Side-chain swaps in an antibody Fv against a CYTH domain-containing protein

The site on this CYTH domain-containing protein, from a Caldilineaceae bacterium, poses a problem of mixed chemistry. Its strands expose serine hydroxyls and backbone groups among charged and nonpolar side chains, with helices and loops alongside. A binder has to cover the nonpolar patches while replacing the hydrogen bonds that the polar groups otherwise make with water.

Target sequence: MASSAYEVEIRFRVDNEEAAYVLLPFLAESLRAPTTWSTDILGRQLYAAGELLRIGRVSTPDGVRLFLGAKGPDVGRFANIRQEWGEEITNGATDSAILARMGIAGDFASGQAVEEALAAAGHQPFMSFSGVDRLGFYAPLDLHTKISRCPKIVGDGVLVELELAADSVAAAQAAEAKLRAIAQEYGITERLFREEPPTLLFRHTFPAEA

Starting Fv: VH: QVQLQESGPGLVKPSETLSLTCTVSGFSVSDYNWHWVRQAPGKGLEWLGVIYPYGSTHYNTPFTSRLTISVDTSKNQFSLKLSSVTAADTAVYYCARLFYGYIDHWGQGTLVTVSS VL: EIVLTQSPDFQSVTPKEKVTITCRASQSIEADLHWYQQKPDQSPKLLIKHAFVLVSGIPSRFSGSGSGTDFTLTINSLEAEDAATYYCQQDVSTELTFGQGTKLEIK

Predicted starting complex, target first:
């Protein structure tokens, strides 16, 4: 159930993809082909309140796909723990849970119409970044894996993220403990940091305010 | 409906301060990032600097000692001052709104000539 | 500083032709690249944002592609009104930079 799902996530930086594979050999088995993306973070007041609202764009051979995403406040201690909602809006939106949460009624025939409606409701984009991701899933650990190249947040390095899904707060706490154990097993605990990509992007975009 | 309009003297003497104002209608200057960009005759676009909604600024490195960007919320304006000008500062000056990394609104531009 | 280098500097073009303009960044900027059109004696106008996203109101004959360091603006069937100078711009750094421009003239 998308509205009750939690993401539980840890991350670290390395200098290149090869270094990531040395530390976490299962990444080579789990990661899929790279995808190029562009993401706008919307609603500076939502961000200040600890929430996230974003429009993601993915370049594919068949055209651009658009995704609307929302995350609730972080409630984790070791990992980041957030409620997460996601909807594809490439061809618009009908019965969108995210738009309903933003007080926006009606159906929209295109992703551009969704963007315009969000802006008109006061959720304007205020920062953006792009990158290349390799996403994956490692079934033995039930683990979503990601490597990101994103100049605005890691310069010429690579961001590695490991994620577990949870359907309750209690399951999210258990997932957090599992990620701690994985970090200890693979010797990456001291590499971890809690700042999320939007936090790093904010520091890049507004250095005098960070 | 949204308009950005530059105003200020079209002629400035060398060593003096170039001063321009951008008047904004349709938006509040307090809600967005505002930029100055210039274009020397026959040349390309050169970014000068930005002022953020809370009044902080960032200037292109060559201009950090000469450039001041400020905002006047009561008049819904933001301004540029470039001190110690030379003939190399002759250009069309544009005010602009940055919207998540790109400029979606440009003023009409105003030519400023630096000449004795 | 991130340097953007456009190619060609200028090009004579014929209506109905497919025209390709390139922009190369001195370091990876992924898709944080934008394209502008400037007609003589006019302000620039945004065409493409985020390397590949066509701005509302811009004709569909314009498209953009690329990621990382190599970017392309394509005009699929040139019209006479497309004679202009085109600029790329990056926003990965807080100091924005523009390419030097590509001038298209009608033969």
């Amino acid at each position: 159930m998308a509205s009750s799902a939690y993401e539980v996530e840890i991350r670290f930086r390395v200098d290149n993809e090869e270094a990531a594979y040395v530390l976490l050999p299962f990444l080579a088995e789990s990661l899929r082909a790279p995808t190029t993306w562009s993401t706008d973070i919307l609603g500076r007041q939502l961000y200040a309140a600890g929430e996230l609202l974003r429009i993601g764009r993915v370049s594919t051979p068949d055209g651009v796909r658009l995704f609307l995403g929302a995350k609730g406040p972080d409630v984790g201690r070791f990992a980041n723990i957030r409620q997460e909602w996601g909807e594809e809006i490439t061809n618009g939106a009908t019965d969108s849970a995210i738009l309903a949460r933003m007080g926006i009624a009606g159906d929209f025939a295109s992703g551009q119409a969704v963007e315009e409606a969000l802006a008109a409701a006061g959720h304007q984009p205020f920062m953006s970044f792009s990158g290349v991701d390799r996403l994956g899933f490692y079934a033995p650990l039930d683990l979503h894996t990601k490597i990101s190249r994103c100049p605005k947040i890691v310069g010429d390095g690579v961001l590695v993220e490991l994620e577990l899904a949870a359907d309750s707060v209690a399951a999210a706490q258990a997932a957090e403990a599992k990620l701690r154990a994985i970090a200890q097993e693979y010797g990456i605990t001291e590499r971890l940091f809690r700042e999320e990509p939007p936090t790093l992007l904010f520091r890049h975009t507004f250095p005098a305010e960070a | 409906q949204v308009q950005l309009q530059e105003s200020g003297p079209g002629l400035v003497k060398p060593s003096e301060t170039l001063s321009l104002t951008c008047t904004v209608s349709g938006f509040s200057v307090s809600d967005y990032n505002w930029h100055w960009v210039r274009q020397a005759p026959g040349k390309g676009l050169e970014w000068l600097g930005v002022i953020y909604p809370y009044g902080s600024t960032h200037y292109n490195t060559p201009f950090t000692s000469r450039l001041t960007i400020s905002v006047d919320t009561s008049k819904n304006q933001f301004s540029l001052k470039l001190s110690s000008v030379t003939a190399a500062d002759t250009a069309v000056y544009y005010c602009a709104r940055l919207f998540y990394g790109y400029i979606d609104h440009w003023g009409q531009g105003t030519l400023v000539t630096v000449s004795s | 500083e991130i340097v953007l280098t456009q190619s060609p500097d200028f090009q004579s073009v014929t209506p109905k032709e497919k025209v390709t303009i390139t922009c190369r960044a001195s370091q990876s900027i992924e898709a944080d690249l934008h394209w502008y059109q400037q007609k003589p004696d006019q302000s620039p106008k945004l065409l493409i944002k985020h390397a590949f996203v066509l701005v509302s109101g811009i004709p569909s004959r314009f498209s953009g592609s690329g990621s990382g360091t190599d970017f392309t603006l394509t005009i699929n069937s040139l019209e006479a009104e497309d004679a202009a100078t085109y600029y790329c711009q990056q926003d990965v750094s807080t100091e924005l930079t523009f390419g030097q421009g590509t001038k298209l003239e009608i033969k």

All structures and binding outcomes here are computed, and none is measured. Binder residues carry H: for the heavy chain or L: for the light chain, and target residues have no prefix. Numbering runs sequentially along each chain. Each variant is compared with the parent sequence, meaning the best design up to that point.

The first variant has tryptophan in place of H:Tyr100, in CDR-H3, and tyrosine in place of L:Glu30, in CDR-L1. It is predicted to underperform the parent sequence in binding the target. In the parent, H:Tyr100 lies against Asp40, Pro125, Met127 and Ser128, while L:Glu30 meets Ser130, Gly131 and Pro151. The variant cannot be placed reliably on the target. Either larger side chain might crowd the interface, and neither is kept.

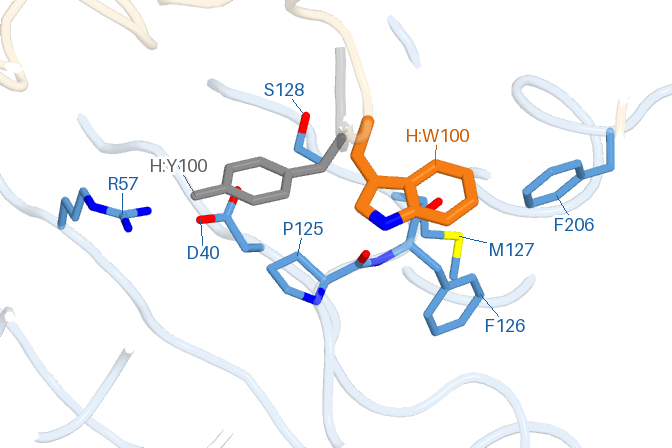
Tryptophan (orange) in place of H:Tyr100 (gray), overlaid on the parent's pose, with target residues including Asp40, Pro125, Met127 and Ser128 in blue. Throughout, dashed lines are the polar contacts of just the one model drawn; a bond that most other predictions lack is treated as absent in the text.

Tyrosine in place of L:Phe52, in CDR-L2, renders the binder less sticky toward the target in the prediction. The phenyl ring rests on Ser38, Arg57, Ser59 and Val64, whereas the tyrosine variant has no dependable binding geometry. This strand surface may offer an added hydroxyl neither room nor a partner. Phenylalanine stays.

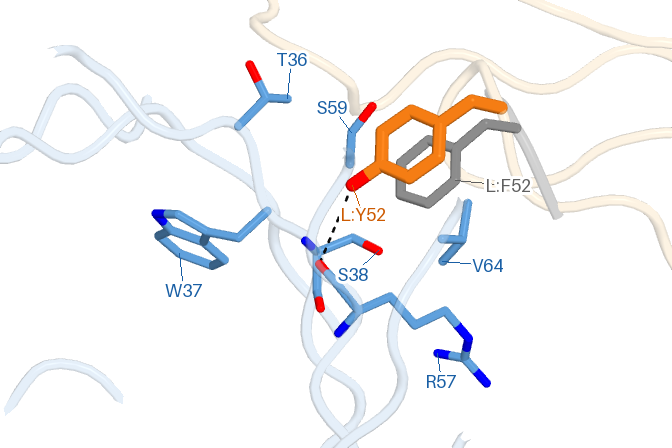
Tyrosine in place of L:Phe52, near target Ser38, Arg57, Ser59 and Val64.

With threonine in place of H:Tyr100, binding is expected to increase greatly relative to the parent sequence. Threonine gives up Asp40 but keeps the contacts with Pro125, Met127 and Ser128, including the backbone hydrogen bond to Ser128. It also touches Phe126 and adds a side-chain hydrogen bond to Ser128. Elsewhere, L:His50 gains a hydrogen bond to the same serine, and L:Glu30 reaches Val132. A hydroxyl close to the backbone seems to suit this strand better than one at the end of a ring. This variant becomes the parent sequence.

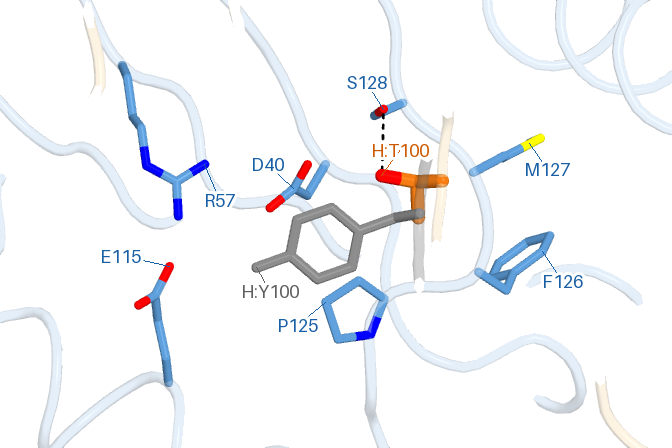
Threonine in place of H:Tyr100, near target Pro125, Phe126, Met127 and Ser128.

The binder carrying leucine in place of H:Tyr32, in CDR-H1, and glycine in place of L:Phe52 falls far short of the parent sequence in predicted binding. H:Tyr32 only grazes Gln124, but L:Phe52 covers Thr36, Trp37, Arg57, Ser59 and Val64. No trustworthy complex emerges for the variant, which is dropped. Losing the phenyl ring is the likelier cause, though the two effects are not separated.

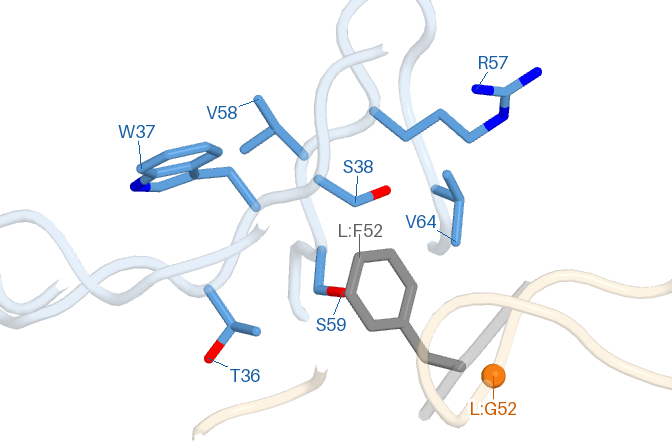
Glycine in place of L:Phe52, near target Thr36, Trp37, Arg57 and Val64.

Glutamate in place of L:Val92, in CDR-L3, makes the modelled binder less sticky. Both residues touch Pro151, but the backbone hydrogen bond to His204 disappears and the Fv shifts. The heavy chain gains contacts along Thr205, Phe206 and Pro207, while H:Thr100 loses Pro125, Phe126 and its backbone bond to Ser128. A carboxylate may be a poorer neighbour for the proline than a small nonpolar group. Valine stays.

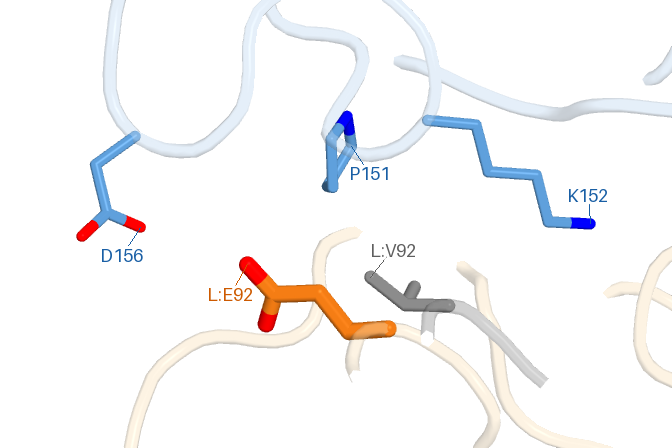
Glutamate in place of L:Val92, near target Pro151, Lys152 and Asp156.

With valine in place of H:Tyr32 and serine in place of L:Ala31, in CDR-L1, binding is expected to decrease. Valine makes no lasting contact where tyrosine brushes Gln124, and serine repeats alanine's backbone hydrogen bond to Ser130. L:Glu30 loses Val132, yet contacts with Phe206 and Pro207 appear, as does a salt bridge from L:Lys49 to Asp40. These changes do not readily explain the decline, and both swaps are discarded.

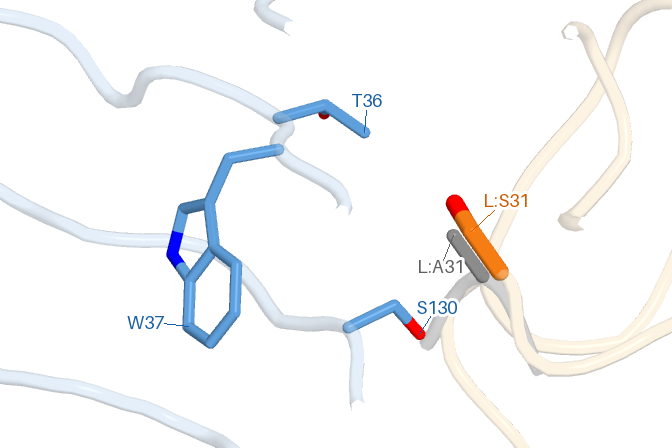
Serine in place of L:Ala31, near target Thr36, Trp37 and Ser130.

A variant with valine in place of H:Ser56, in CDR-H2, and glutamine in place of L:Phe52 is predicted to underperform the parent sequence by a wide margin. H:Ser56 is peripheral, just reaching Ala208, while L:Phe52 spreads across the strands. The variant's position on the target is uncertain, and it is set aside. A flexible amide is plausibly a poor substitute for a flat nonpolar ring, although the valine may contribute.

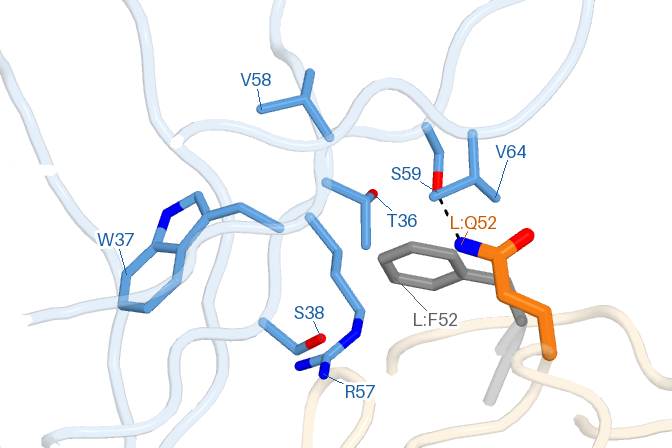
Glutamine in place of L:Phe52, near target Trp37, Arg57, Ser59 and Val64.

Threonine in place of H:Pro53, in CDR-H2, together with glutamate in place of L:Asp32, in CDR-L1, renders the binder stickier in the prediction. Threonine touches Phe206, where proline has no consistent partner. Glutamate loses aspartate's backbone bond to Ser130 but keeps the side-chain hydrogen bonds to it. It also forms a salt bridge with Lys152, which aspartate merely touches in this parent, perhaps because the extra methylene improves its reach.

Elsewhere, L:Lys49 pairs with Asp40 and H:Phe99 picks up Phe126. H:Thr100 leaves Pro125 and Phe126 and trades its backbone bond to Ser128 for a side-chain bond to that residue's backbone. Neither swap can be credited alone, and both pass into the parent sequence.

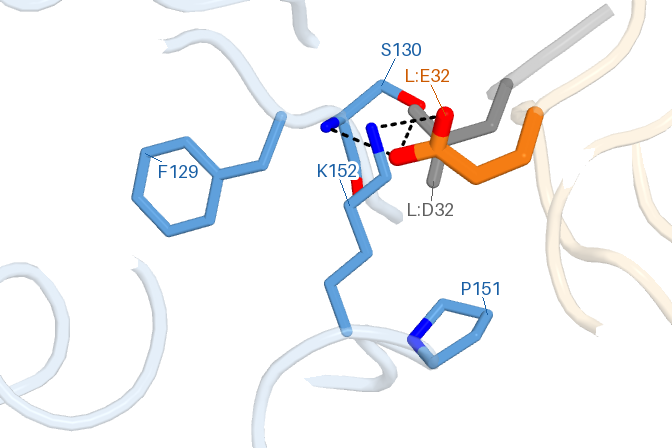
Glutamate in place of L:Asp32, near target Phe129, Ser130, Pro151 and Lys152.

With phenylalanine in place of H:Tyr54, in CDR-H2, and asparagine in place of H:Tyr102, in CDR-H3, binding is expected to fall below that of the parent sequence. Either ring at H:54 only skims Arg44, Pro207 and Glu209. Asparagine loses tyrosine's faint contact with Asp40 and Ser128, and H:Thr100 no longer bonds to the Ser128 backbone. The ring at H:102 may help to brace the loop. Neither swap is retained.

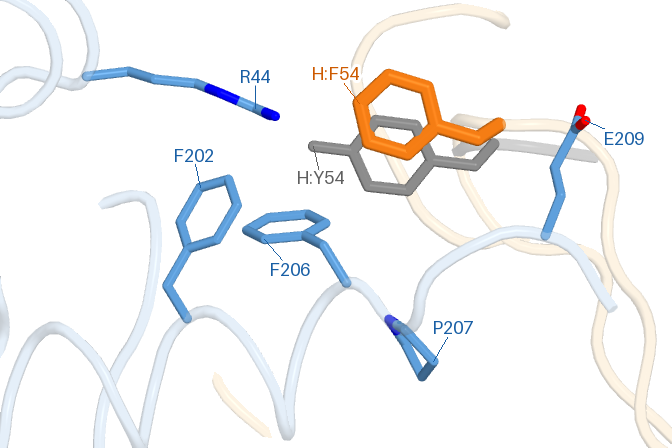
Phenylalanine in place of H:Tyr54, near target Arg44, Pro207 and Glu209.

The binder carrying histidine in place of H:Thr100 and leucine in place of L:Ala31 trails the parent sequence badly in computed binding. H:Thr100 fits among Met127, Ser128 and Thr205, with hydrogen bonds to Ser128 and Lys152, and the L:Ala31 backbone bonds to Ser130. The variant yields no reliable complex and is dropped. Both positions approach the target closely, so added bulk at either could be responsible.

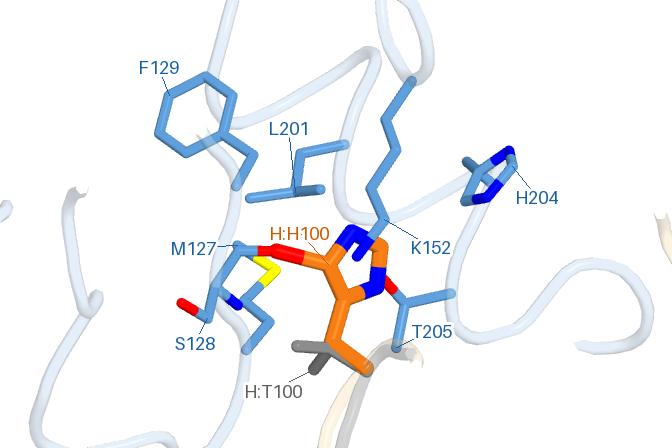
Histidine in place of H:Thr100, near target Met127, Ser128, Lys152 and Thr205.

Arginine in place of H:Asn33, in CDR-H1, and tyrosine in place of L:Ser56, in CDR-L2, leave the modelled binder about as sticky as before. Arginine preserves the hydrogen bond to the Thr205 backbone. Tyrosine exchanges serine's bond to Gln112 for one to Glu115 and lies against both residues. H:Thr100 returns to Pro125 and Phe126, while H:Phe99 loses Phe126. The trades appear to cancel, and the parent sequence is unchanged.

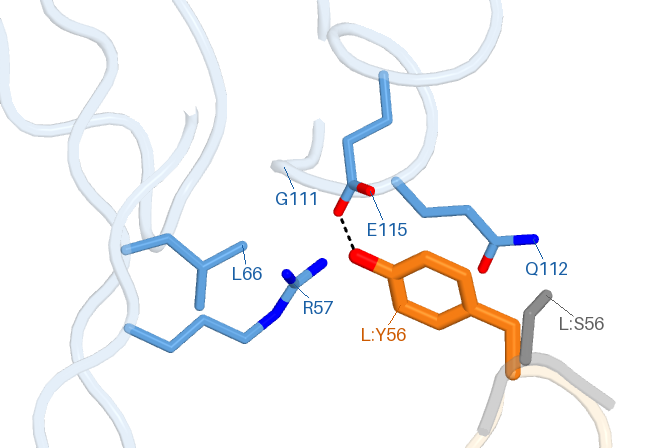
Tyrosine in place of L:Ser56, near target Gln112 and Glu115.

With tyrosine in place of L:Phe52, now on the current parent sequence, binding is expected to decrease sharply. Phenylalanine here spans Thr36 to Ser38, Arg57 to Ser59, and Val64, and the tyrosine variant again has no well-defined placement. A lone added hydroxyl loses on two backgrounds, which suggests a snug patch that cannot accommodate it. Phenylalanine is retained.

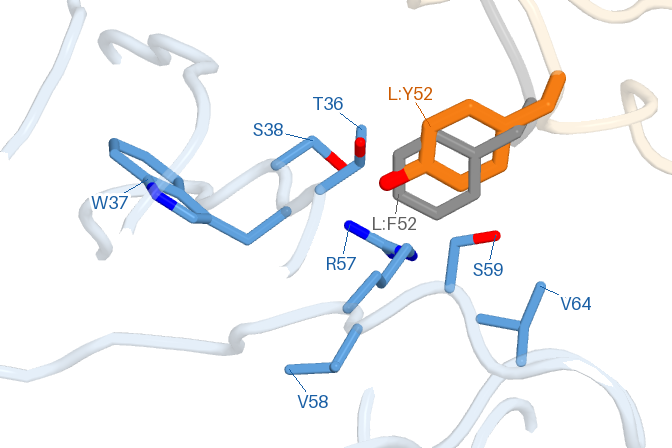
Tyrosine in place of L:Phe52, near target Thr36, Trp37, Ser38, Val58 and Val64.

A variant with aspartate in place of H:Leu98 and phenylalanine in place of H:Tyr102, both in CDR-H3, is predicted to outperform the parent sequence by a wide margin. Neither residue at H:98 holds a contact with the target, and H:Phe102 only brushes Ser128, no longer reaching Asp40. Nearby, H:Thr100 gains a hydrogen bond to Thr205 and loses Met127, and L:Asp91 settles against Lys152. Direct contacts explain little of so large a gain, which may come from a change in loop shape due to either swap or both. The pair enters the parent sequence.

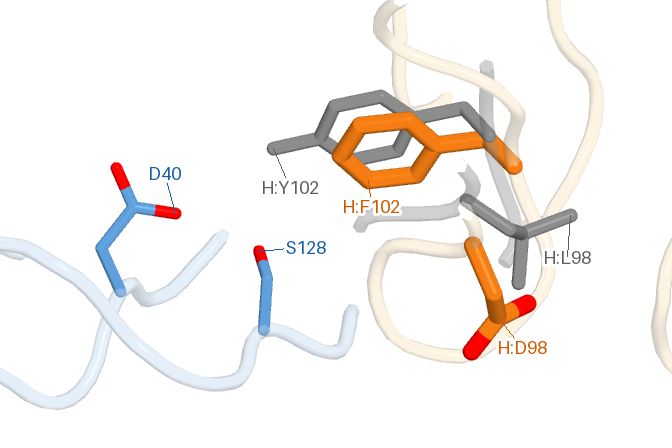
Phenylalanine in place of H:Tyr102 and aspartate in place of H:Leu98, with target Asp40 and Ser128.

Tyrosine in place of H:Thr53 renders the binder far less sticky in the prediction. The ring lies against Phe206, which threonine only grazes in this parent, but the H:Thr100 bond to Thr205 and the packing of L:Asp91 against Lys152 both disappear. The larger residue may gain its local contact by disturbing the fit elsewhere. Threonine stays.

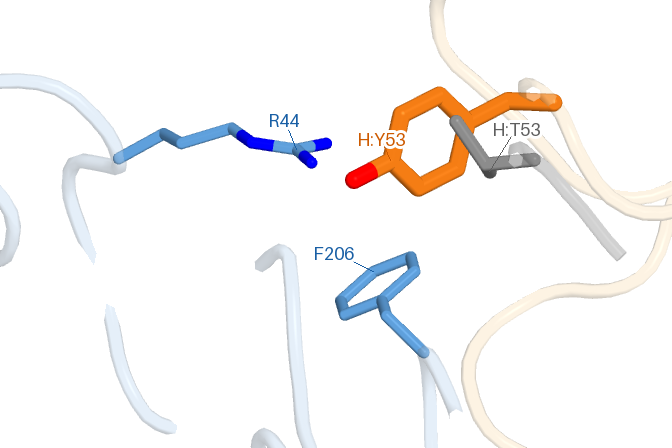
Tyrosine in place of H:Thr53, near target Arg44 and Phe206.

With asparagine in place of L:Glu32 and tyrosine in place of L:Asp91, in CDR-L3, binding is expected to drop steeply. Both parent carboxylates form salt bridges with Lys152. Asparagine keeps only the hydrogen bond to the Ser130 backbone, and tyrosine scarcely reaches Lys152 and His204. H:Thr100 also gives up Thr205 for added contact with Met127 and Ser128. Leaving the lysine without its charged partners is the likely cost, though each swap's share is unknown. Both acidic residues stay.

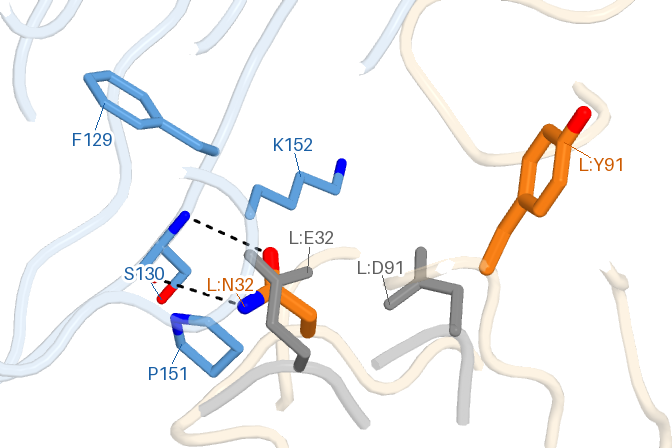
Asparagine in place of L:Glu32 and tyrosine in place of L:Asp91, near target Ser130 and Lys152.

The binder carrying only phenylalanine in place of H:Tyr54 roughly matches the parent sequence in predicted binding. Both rings rest on Phe206 and Ala208, so the hydroxyl seems dispensable. This points to asparagine at H:102 as the cause of the earlier paired loss, although the background differs. The swap is not carried forward.

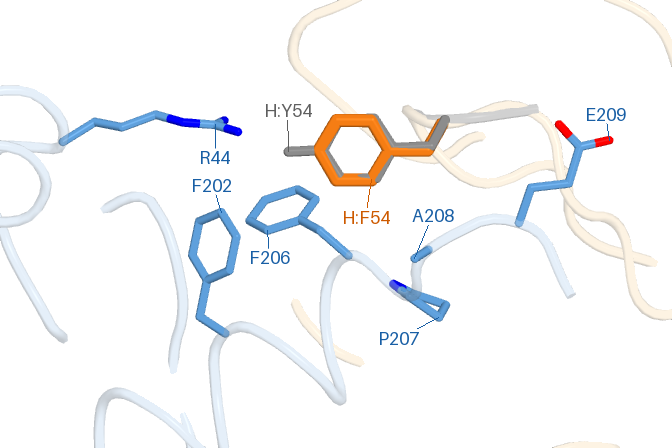
Phenylalanine in place of H:Tyr54, near target Phe206, Pro207 and Ala208.

The best design overall carries H:Thr53, H:Asp98, H:Thr100, H:Phe102 and L:Glu32, and is predicted to bind far better than the starting Fv.

Final Fv: VH: QVQLQESGPGLVKPSETLSLTCTVSGFSVSDYNWHWVRQAPGKGLEWLGVIYTYGSTHYNTPFTSRLTISVDTSKNQFSLKLSSVTAADTAVYYCARDFTGFIDHWGQGTLVTVSS VL: EIVLTQSPDFQSVTPKEKVTITCRASQSIEAELHWYQQKPDQSPKLLIKHAFVLVSGIPSRFSGSGSGTDFTLTINSLEAEDAATYYCQQDVSTELTFGQGTKLEIK

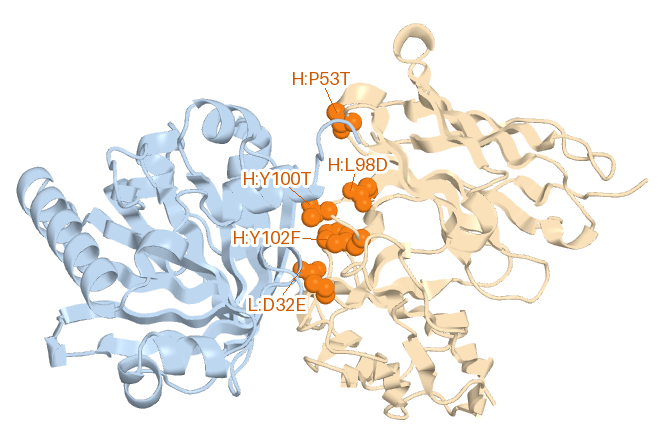
The final complex, with the target in pale blue, the binder in pale orange and the side chains that differ from the start as orange spheres.

Against this target, the predictions favor phenylalanine at L:52, lying across the strands around Trp37, Arg57 and Val64, and a small hydroxyl-bearing residue, threonine, at H:100 between Ser128 and Thr205. They favor carboxylates at L:32 and L:91 around Lys152, with glutamate at L:32 also bonding to Ser130, and valine over glutamate at L:92 beside Pro151. H:Phe99 and L:His50 cover much of the stretch from Pro125 to Ser130, though no swap tests them. Aspartate at H:98 and phenylalanine at H:102 are favored as a pair despite little direct contact, and H:54 accepts tyrosine or phenylalanine.

The predictions argue against adding a hydroxyl at L:52 or removing its ring, placing large rings at H:100 or H:53, and stripping the negative charge from around Lys152. New contacts near Phe206 do not pay in these models when they come at the expense of the hydrogen bonds made by H:Thr100.